Shaping a minibinder against a Vibrio DUF4019 domain

The target was a DUF4019 domain-containing protein from Vibrio, and the sequence used may be just one domain of it.

Target sequence: MLNEQTATRLDVQQNDSLQWLKIVDLQHYQQSWEKASDYFQSQISQSDWVDAVSAVRSSIGELVSRDITMSKPVTPLSDAPEGEYNQCQYKSTFSQGEFIETVTLLKENGDWKVVGYFVK

The site combined an exposed strand near the target's C-terminus with neighbouring helices and a loop. The binder was a 64-residue miniprotein.

Starting binder: MKKILKILEKKGFKVIEYEKDDYRVYVVKKKGNNFLLKIVYDKKTKKEESYFYFGPPFYEDIFQ

Folding the sequences together gives this model.
């Protein structure tokens, strides 16, 4: 049985990842940038993010289903702030095919915020 | 694919190459920008695929 601390940590990380993905699924791309980490926002302008993510979502189509397949701590190779990182990975079906979505979170000031998004 | 990578380098993108037994991975980064593109070249099929990738570099994202 997971202890209360471990279960709470996992639940919060998965909720934050899914909540962010729901914003993207609704095509609220400006909001997805606003809700991301300070580091995320420092690396790309809101308008550039909207252009990039809308192009991806246009090419893969509408979400049909999403199932989490992994949630684990990770460490960046370089050029990233020191801190706690976690990746949530999903097997996702969109109208144009099946994809793997990876959402990477950084703990900023006690809150898990998105720093990365990867679709393969 | 190598032609497009040369064009990207001339436009100021940095291309980082990783060599593996059966495939090669190119990660494309613009200086002062965390926007990365991942390109995987399969040595056996001689096909390449590119993937949307934004964020810091992680071993899991590059090699898995």
């Amino acid at each position: 049985m997971l202890n209360e601390q471990t279960a709470t940590r996992l639940d919060v990380q998965q909720n934050d990842s899914l909540q962010w993905l729901k914003i993207v699924d609704l095509q609220h791309y400006q909001q997805s940038w606003e809700k991301a980490s300070d580091y995320f926002q420092s690396q790309i302008s809101q308008s550039d993010w909207v252009d990039a993510v809308s192009a991806v979502r246009s090419s893969i189509g509408e979400l049909v289903s999403r199932d989490i397949t992994m949630s684990k701590p990770v460490t960046p190779l370089s050029d990233a702030p020191e801190g706690e990182y976690n990746q949530c990975q999903y097997k996702s079906t969109f109208s144009q095919g099946e994809f793997i979505e990876t959402v990477t979170l950084l703990k900023e000031n006690g809150d898990w915020k998105v720093v990365g998004y990867f679709v393969k | 694919m190598k032609k497009i990578l040369k064009i990207l380098e001339k436009k100021g993108f940095k291309v980082i190459e990783y060599e593996k037994d059966d495939y090669r991975v190119y990660v494309v980064k613009k200086k002062g920008n965390n926007f990365l593109l991942k390109i995987v070249y399969d040595k056996k099929t001689k096909k390449e695929e590119s993937y949307f990738y934004f964020g810091p570099p992680f071993y899991e994202d590059i090699f898995q």

At the outset, the binder's fourth strand paired with the target through backbone hydrogen bonds, from Phe52 to target Val119 and from Phe54 to target Tyr117. The loop after it lay against target residues 74 to 77. All structures and outcomes here were computed, and none was tested by experiment. Each mutant was built on the best design so far, which we will call the working design, and compared with it. Mutations always refer to the binder.

We began with Asn34Tyr/Pro56Ala. Asn34 rested against target Gln43, and Pro56 against target Ala80 and Val115. Computed binding went down sharply, and the mutant could not be placed reliably on the target. A bulkier side chain at 34 or a looser backbone at 56 could have been responsible.

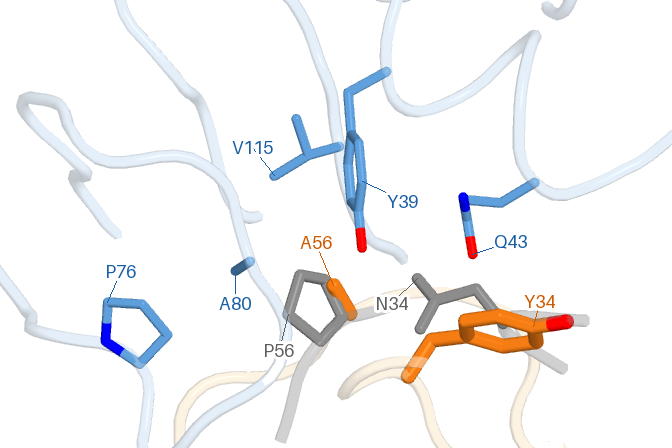
Pro56Ala and Asn34Tyr, laid onto the earlier pose near target Gln43, Ala80 and Val115, with old side chains gray, new ones orange and target residues blue. Dashes in these pictures mark polar contacts in a single prediction; some don't hold up in repeat predictions, and the text doesn't count them.

Next came Ile62Phe, at a loop residue that only grazed target Leu77. Predicted affinity was lower. No dependable pose emerged, so the contacts offered no explanation.

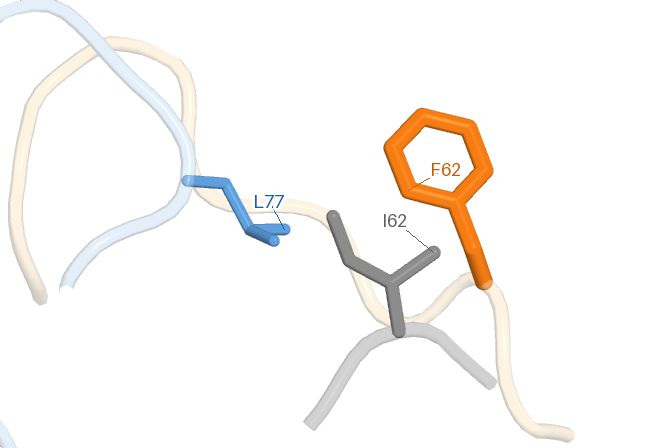
Ile62Phe with target Leu77.

Lys38Phe/Phe52Glu changed two strand residues. Lys38 touched target Phe118, while Phe52 sat among target Trp49, Ala52, Val56 and Tyr117. The pair was predicted to be very damaging and left the binding mode uncertain. Burying a carboxylate among such nonpolar groups is costly, which made Glu52 the likelier culprit, although it was not tested alone.

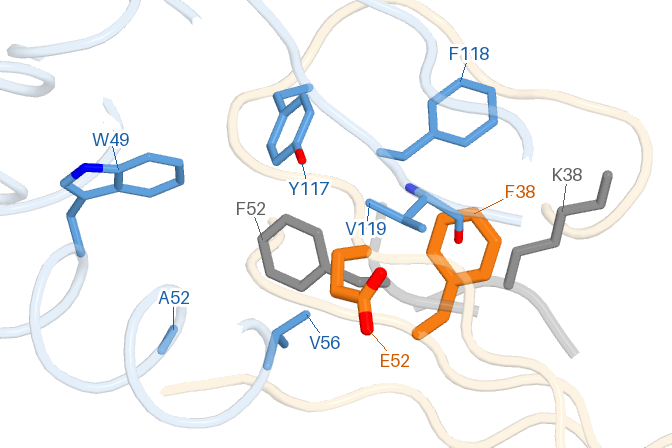
Phe52Glu and Lys38Phe with target Trp49, Val56, Tyr117 and Phe118.

Asp61Glu lengthened a loop side chain that hydrogen-bonded to target Gln87 and touched target Phe118. This mutant was expected to be a weaker binder, and its placement was unreliable. The charge was unchanged, so the extra methylene may have spoiled a fit that depended on reach.

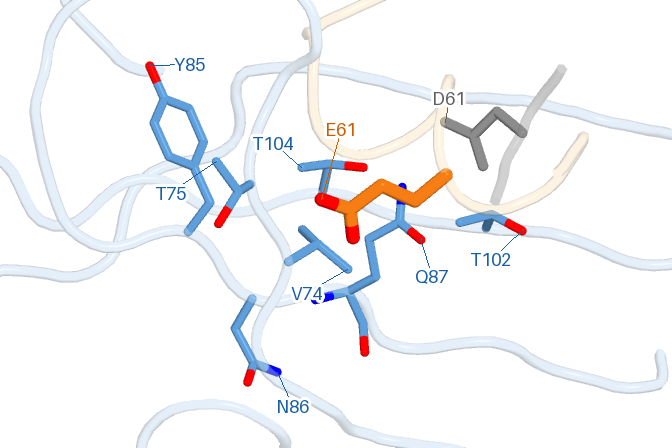
Asp61Glu, laid onto the earlier pose near target Tyr85, Gln87 and Thr102.

Asn34Thr/Phe52Leu/Gly55Leu/Phe58Leu revisited positions 34 and 52 and altered two loop residues. Gly55 skimmed target Val115 and Gly116, and Phe58 lay against target Val74, Thr75, Pro76, Tyr85 and Thr104. The predicted effect was strongly negative, with no trustworthy pose. A side chain at 55 might have crowded the target strand, but the blame could not be divided among four mutations.

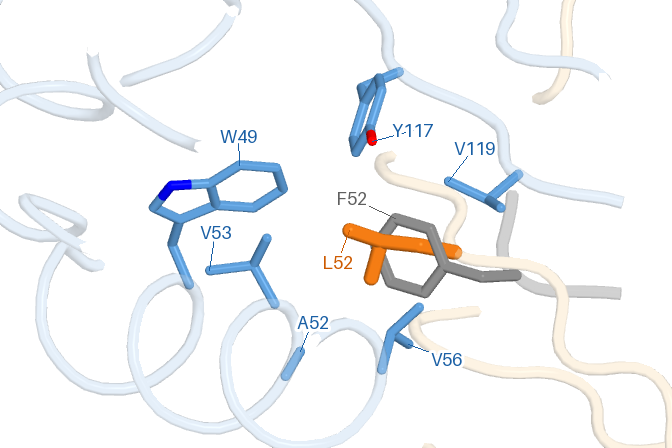
Phe52Leu with target Trp49, Ala52, Val56 and Tyr117.

In Lys29Thr/Phe35Tyr/Lys38Leu/Pro56Gln, Lys29 had no lasting target contact and Phe35 only brushed target Ala52. Lys38 touched target Phe118, and Pro56 target Ala80 and Val115. Predicted affinity was much lower, and the complex was too uncertain to interpret. Losing the rigid proline was again one possible cause among several.

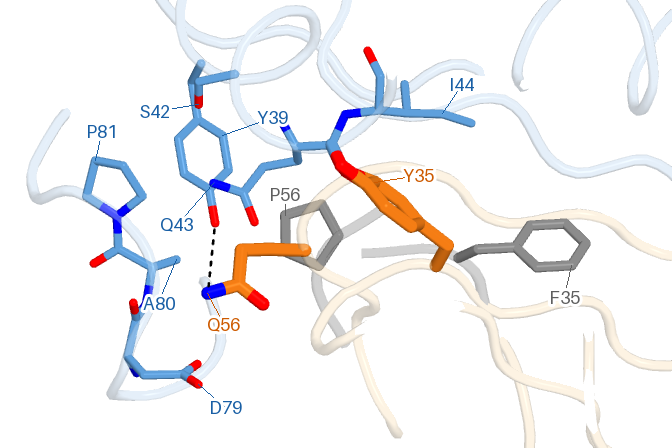
Pro56Gln and Phe35Tyr with target Tyr39, Gln43, Ile44 and Ala80.

Lys29His/Phe52Val/Gly55Tyr/Tyr59Trp included a small side chain in the hydrophobic patch at 52 and a large one in place of the glycine beside target Val115. Lys29 had no regular partner, and Tyr59 just reached target Leu77. Computed binding went down, without a credible pose. Valine may have underfilled the patch, or the new rings may have crowded the loop.

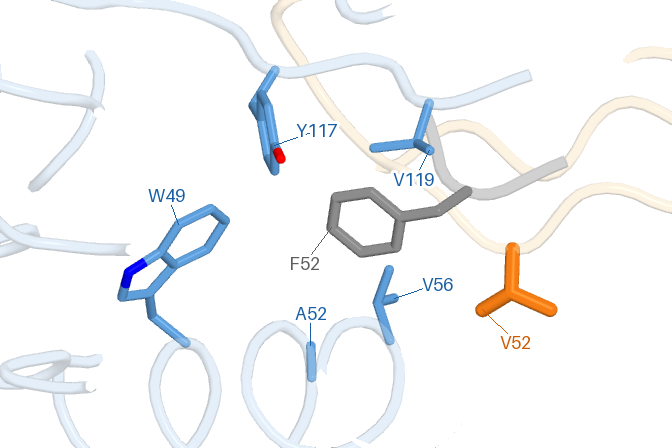
Phe52Val, laid onto the earlier pose near target Trp49, Val56 and Tyr117.

Then came Ile39Phe/Phe54Ile/Tyr59Pro/Ile62Phe. Phe54 lay against target Phe40, Gln43, Ile44 and Trp49, Tyr59 and Ile62 grazed target Leu77, and Ile39 had no consistent contact. Predicted affinity was higher, and this became the working design.

Ile54 kept the backbone bond to target Tyr117 and its packing on target Phe40, Gln43 and Ile44. Pro59 settled against target Leu77, Phe62 met target Val74 and Gln87, and Phe39 just reached target Ser59. Elsewhere, binder Ile4 picked up target Ser59 and binder Phe13 picked up target Asp48 and Asp51, although a salt bridge from binder Glu60 to target Lys72 was lost. Isoleucine suits a strand and proline stiffens a loop, so both may have helped. Ile62Phe had been unfavorable alone, which suggested that its effect depended on its neighbours or was outweighed by them.

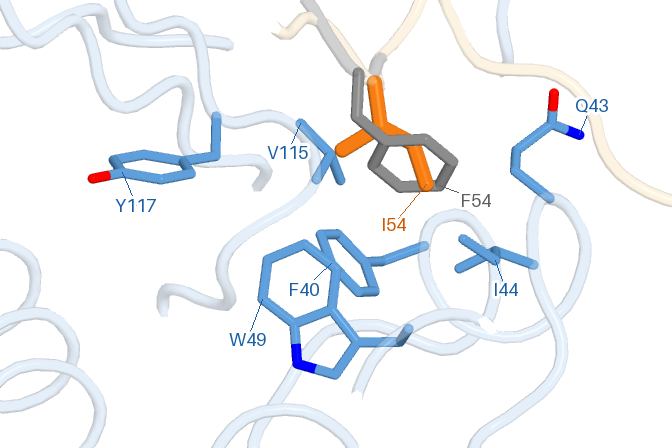
Phe54Ile with target Phe40, Gln43, Ile44, Trp49 and Tyr117.

Phe39Tyr added a hydroxyl to the ring that lightly touched target Ser59. Computed binding went down steeply. Tyr39 held no stable contact, and the strand pairing shifted: binder Ile54 lost its backbone bond to target Tyr117, while binder Phe52 gained one to target Phe118. The hydroxyl was probably hard to accommodate, and the disturbance seemed to spread along the interface.

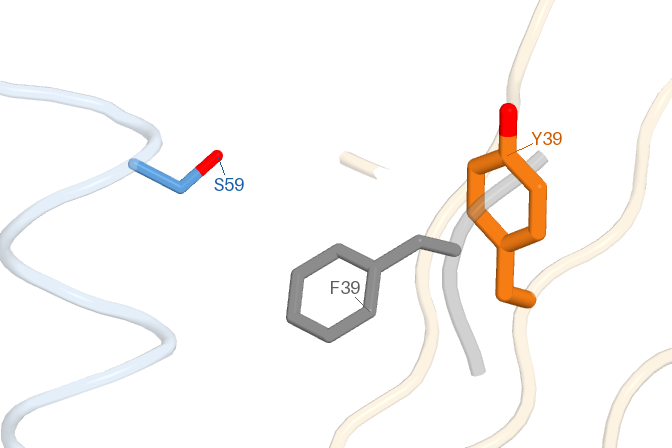
Phe39Tyr with target Ser59.

Lys10Glu/Phe52Leu combined a charge reversal in the binder's helix, at a residue with no regular target contact, with a smaller side chain against target Trp49, Ala52, Val56 and Tyr117. The pair was predicted to be advantageous and was carried forward. Leu52 kept the backbone bond to target Val119 and most of the packing, trading target Ala52 for Val53. Binder Leu37 now reached target Ala52 and binder Phe39 reached target Val56, as if the smaller residue let the surfaces close up. Glu10 stayed out of contact, and its share was unknown. Leucine at 52 was evidently acceptable here, despite having appeared in an unfavorable combination earlier.

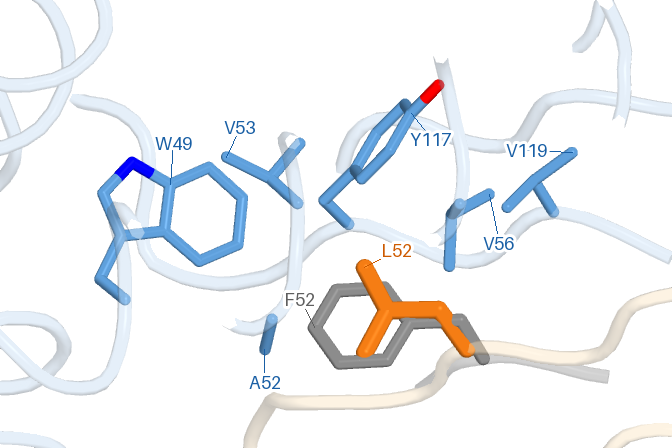
Phe52Leu with target Trp49, Val53, Val56 and Tyr117.

Pro59Ala removed the ring that rested on target Leu77. The result was expected to be a much weaker binder. Ala59 made only glancing contact with target Thr75 and Leu77, and binder Ser50 lost a hydrogen bond to target Ser59. Proline had probably supplied both a nonpolar surface and a constraint on the loop's shape.

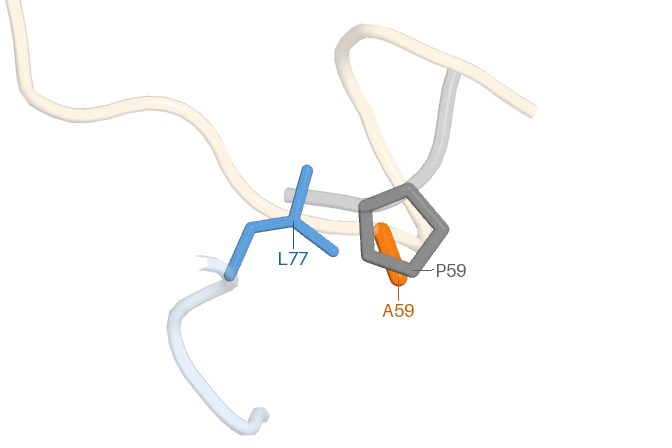
Pro59Ala with target Leu77.

Pro57Gly/Phe63Val stayed in that loop. Pro57 both touched target Leu77 and formed a backbone hydrogen bond with it, while Phe63 lay on target Phe118. The predicted effect was negative. Gly57 lost its hold on the target, and the loop rearranged, with Val63 moving to target Thr75 and Leu77 and binder Phe58 to target Phe118. Glycine's flexibility and the loss of an aromatic ring could each have contributed.

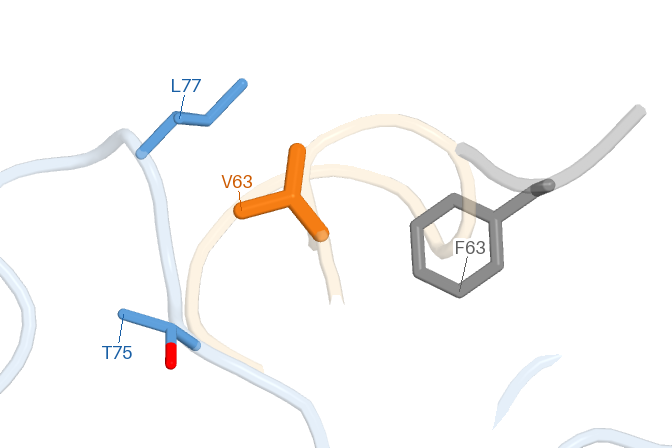
Phe63Val with target Thr75 and Leu77, the old binder laid onto the new pose.

Glu49Arg reversed the charge of a fourth-strand residue that had no lasting contact with the target. Computed binding went up, and the mutant became the working design. Arg49 hydrogen-bonded to the backbone of target Glu98 and Lys120 and lay against target Phe99. Arginine's long side chain can donate hydrogen bonds to backbone carbonyls, which a charged glutamate cannot, and this likely secured that end of the strand.

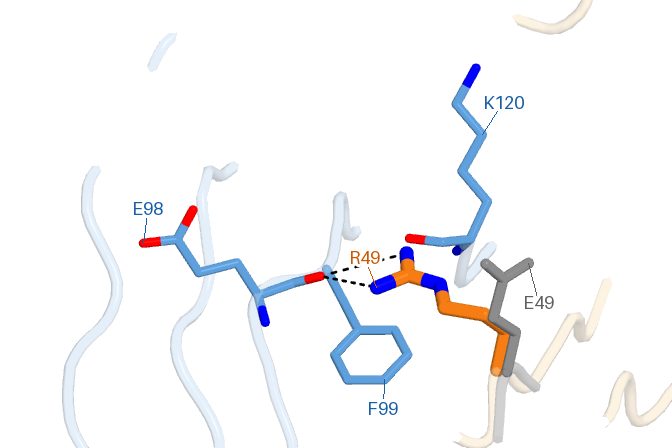
Glu49Arg with target Glu98, Phe99 and Lys120.

Lys30Val/Pro57Phe altered two separate loops. Lys30 formed a salt bridge with target Asp48, and Pro57 was backbone-bonded to target Leu77 and touched target Ser78 as well. Predicted affinity was far lower, with no well-defined pose. Valine could not replace the charge pair, and phenylalanine could not restrain the backbone as proline had, so either might have mattered.

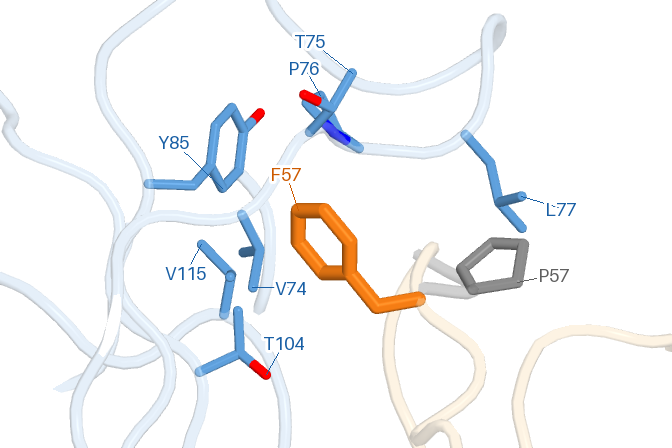
Pro57Phe with target Val74, Thr75, Pro76 and Leu77.

Ile4Gln/Phe13Glu made two hydrophobic residues polar. Ile4, in the binder's helix, touched target Ala55, Ser58 and Ser59, and Phe13 lay against target Asp48 and Asp51. These mutations were predicted to be severely damaging, and no convincing complex formed. Glu13 would have faced two like charges, and both changes may also have weakened the binder's own core.

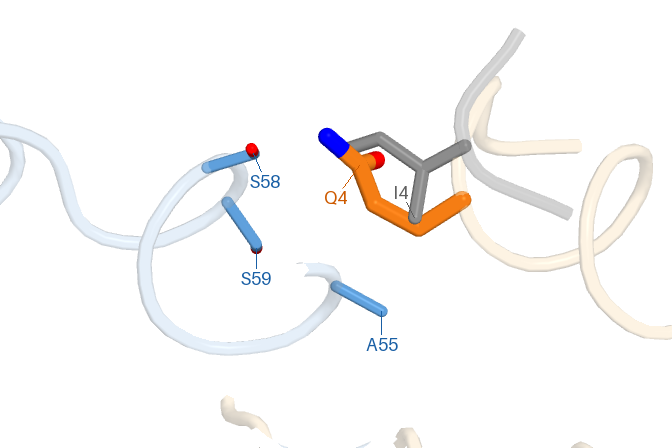
Ile4Gln with target Ala55, Ser58 and Ser59.

Asn34Glu/Phe35Tyr/Ile54Leu/Phe58Met changed four contact residues. Asn34 hydrogen-bonded to target Gln43, Phe35 touched target Ile44, Ile54 lay against target Phe40, Ile44 and Trp49, and Phe58 covered the patch around target Val74 and Pro76. Computed binding went down a long way, and the pose was unresolved. Several of these swaps looked conservative, but small misfits may have added up.

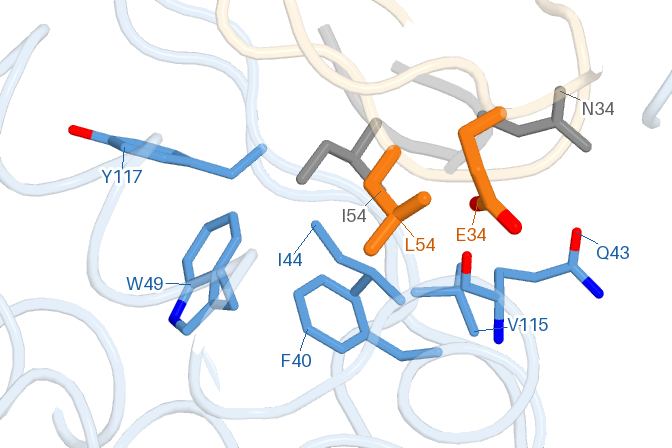
Ile54Leu and Asn34Glu with target Phe40, Gln43, Ile44 and Trp49.

Arg49Ala trimmed away the side chain that reached target Glu98, Phe99 and Lys120. The mutant was expected to be a weaker binder. Ala49 had no sustained target contact. This suggested that arginine contributed through its own interactions, beyond simply removing the glutamate.

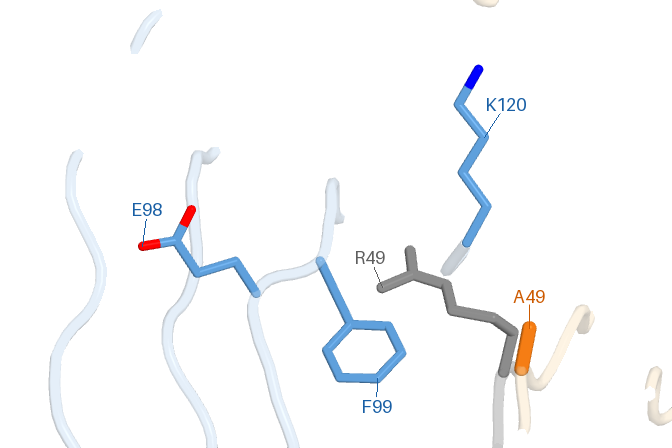
Arg49Ala with target Glu98, Phe99 and Lys120.

Ser50Pro/Leu52Phe changed two residues of the fourth strand. Ser50 had been seen hydrogen-bonding to target Ser59, and Leu52 touched target Trp49, Val56 and Tyr117. The predicted effect was positive, and both were carried forward. Pro50 nestled against target Val56, Ser59, Ile60 and Phe99, while the restored Phe52 kept leucine's partners and the backbone bond to target Val119. Proline often disrupts strands, but here it seemed to fill a largely hydrophobic hollow. That was the likelier source of the gain, though the two mutations were not separated.

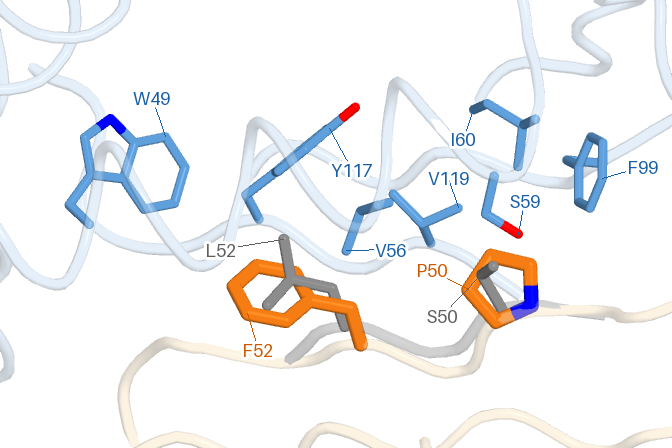
Leu52Phe and Ser50Pro with target Trp49, Val56, Ile60 and Phe99.

Pro56Lys/Phe63Tyr replaced the proline that touched target Tyr39, Pro76 and Val115, and added a hydroxyl to the ring on target Phe118. Predicted affinity was much lower. Lys56 made a salt bridge with target Asp79 and a backbone bond with target Val115, but Tyr63 lost contact, binder Tyr51 left target Phe118, and binder Pro57 let go of target Leu77. The new polar bonds apparently did not make up for the lost packing and loop anchor.

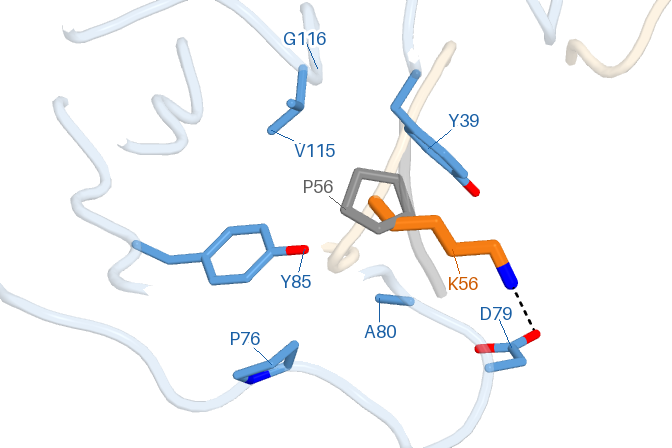
Pro56Lys with target Tyr39, Asp79, Ala80 and Val115.

The best design overall was therefore the Ser50Pro/Leu52Phe mutant. Relative to the start it carried Lys10Glu/Ile39Phe/Glu49Arg/Ser50Pro/Phe54Ile/Tyr59Pro/Ile62Phe, with position 52 back at phenylalanine. It was expected to be a far stronger binder than the starting design, and its interface was modelled with confidence.

Final binder: MKKILKILEEKGFKVIEYEKDDYRVYVVKKKGNNFLLKFVYDKKTKKERPYFYIGPPFPEDFFQ

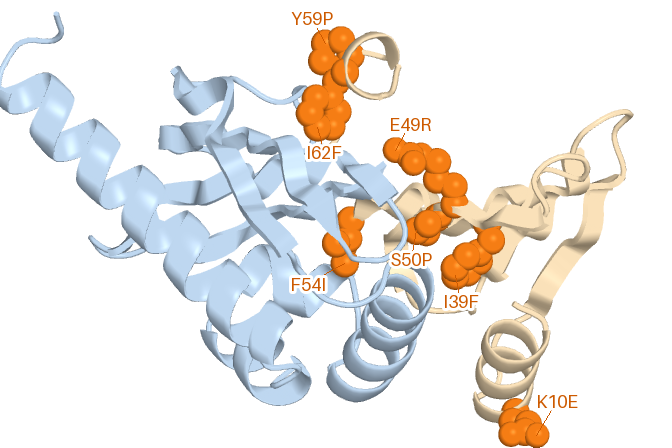
The whole final complex, with the target pale blue, the binder pale orange and side chains that differ from the start as orange spheres.

So what did this target want? The predictions favored a binder strand paired with target Tyr117 and Val119, with hydrophobic side chains along it. That meant phenylalanine or leucine at binder position 52 against target Trp49 and Val56, isoleucine at 54 against target Phe40 and Ile44, and proline at 50 beside target Ile60 and Phe99. Arginine at 49, reaching the target backbone, had the most direct support from single mutations.

In the binder's loop, the predictions favored Pro59 against target Leu77. With less certainty, since they were only changed in combinations, they also favored keeping Pro56, Pro57 and Phe58 along the target loop and Phe63 on target Phe118. The same caution applied to binder Ile4, Phe13, Lys30 and Asn34, which met the target's helical face.

The clearest things to avoid, by these predictions, were a hydroxyl on the ring at binder position 39 and alanine at 49 or 59. Mutants that put a side chain on binder Gly55, replaced the loop prolines or brought charge into hydrophobic contacts also had lower predicted affinity, even when a new salt bridge appeared.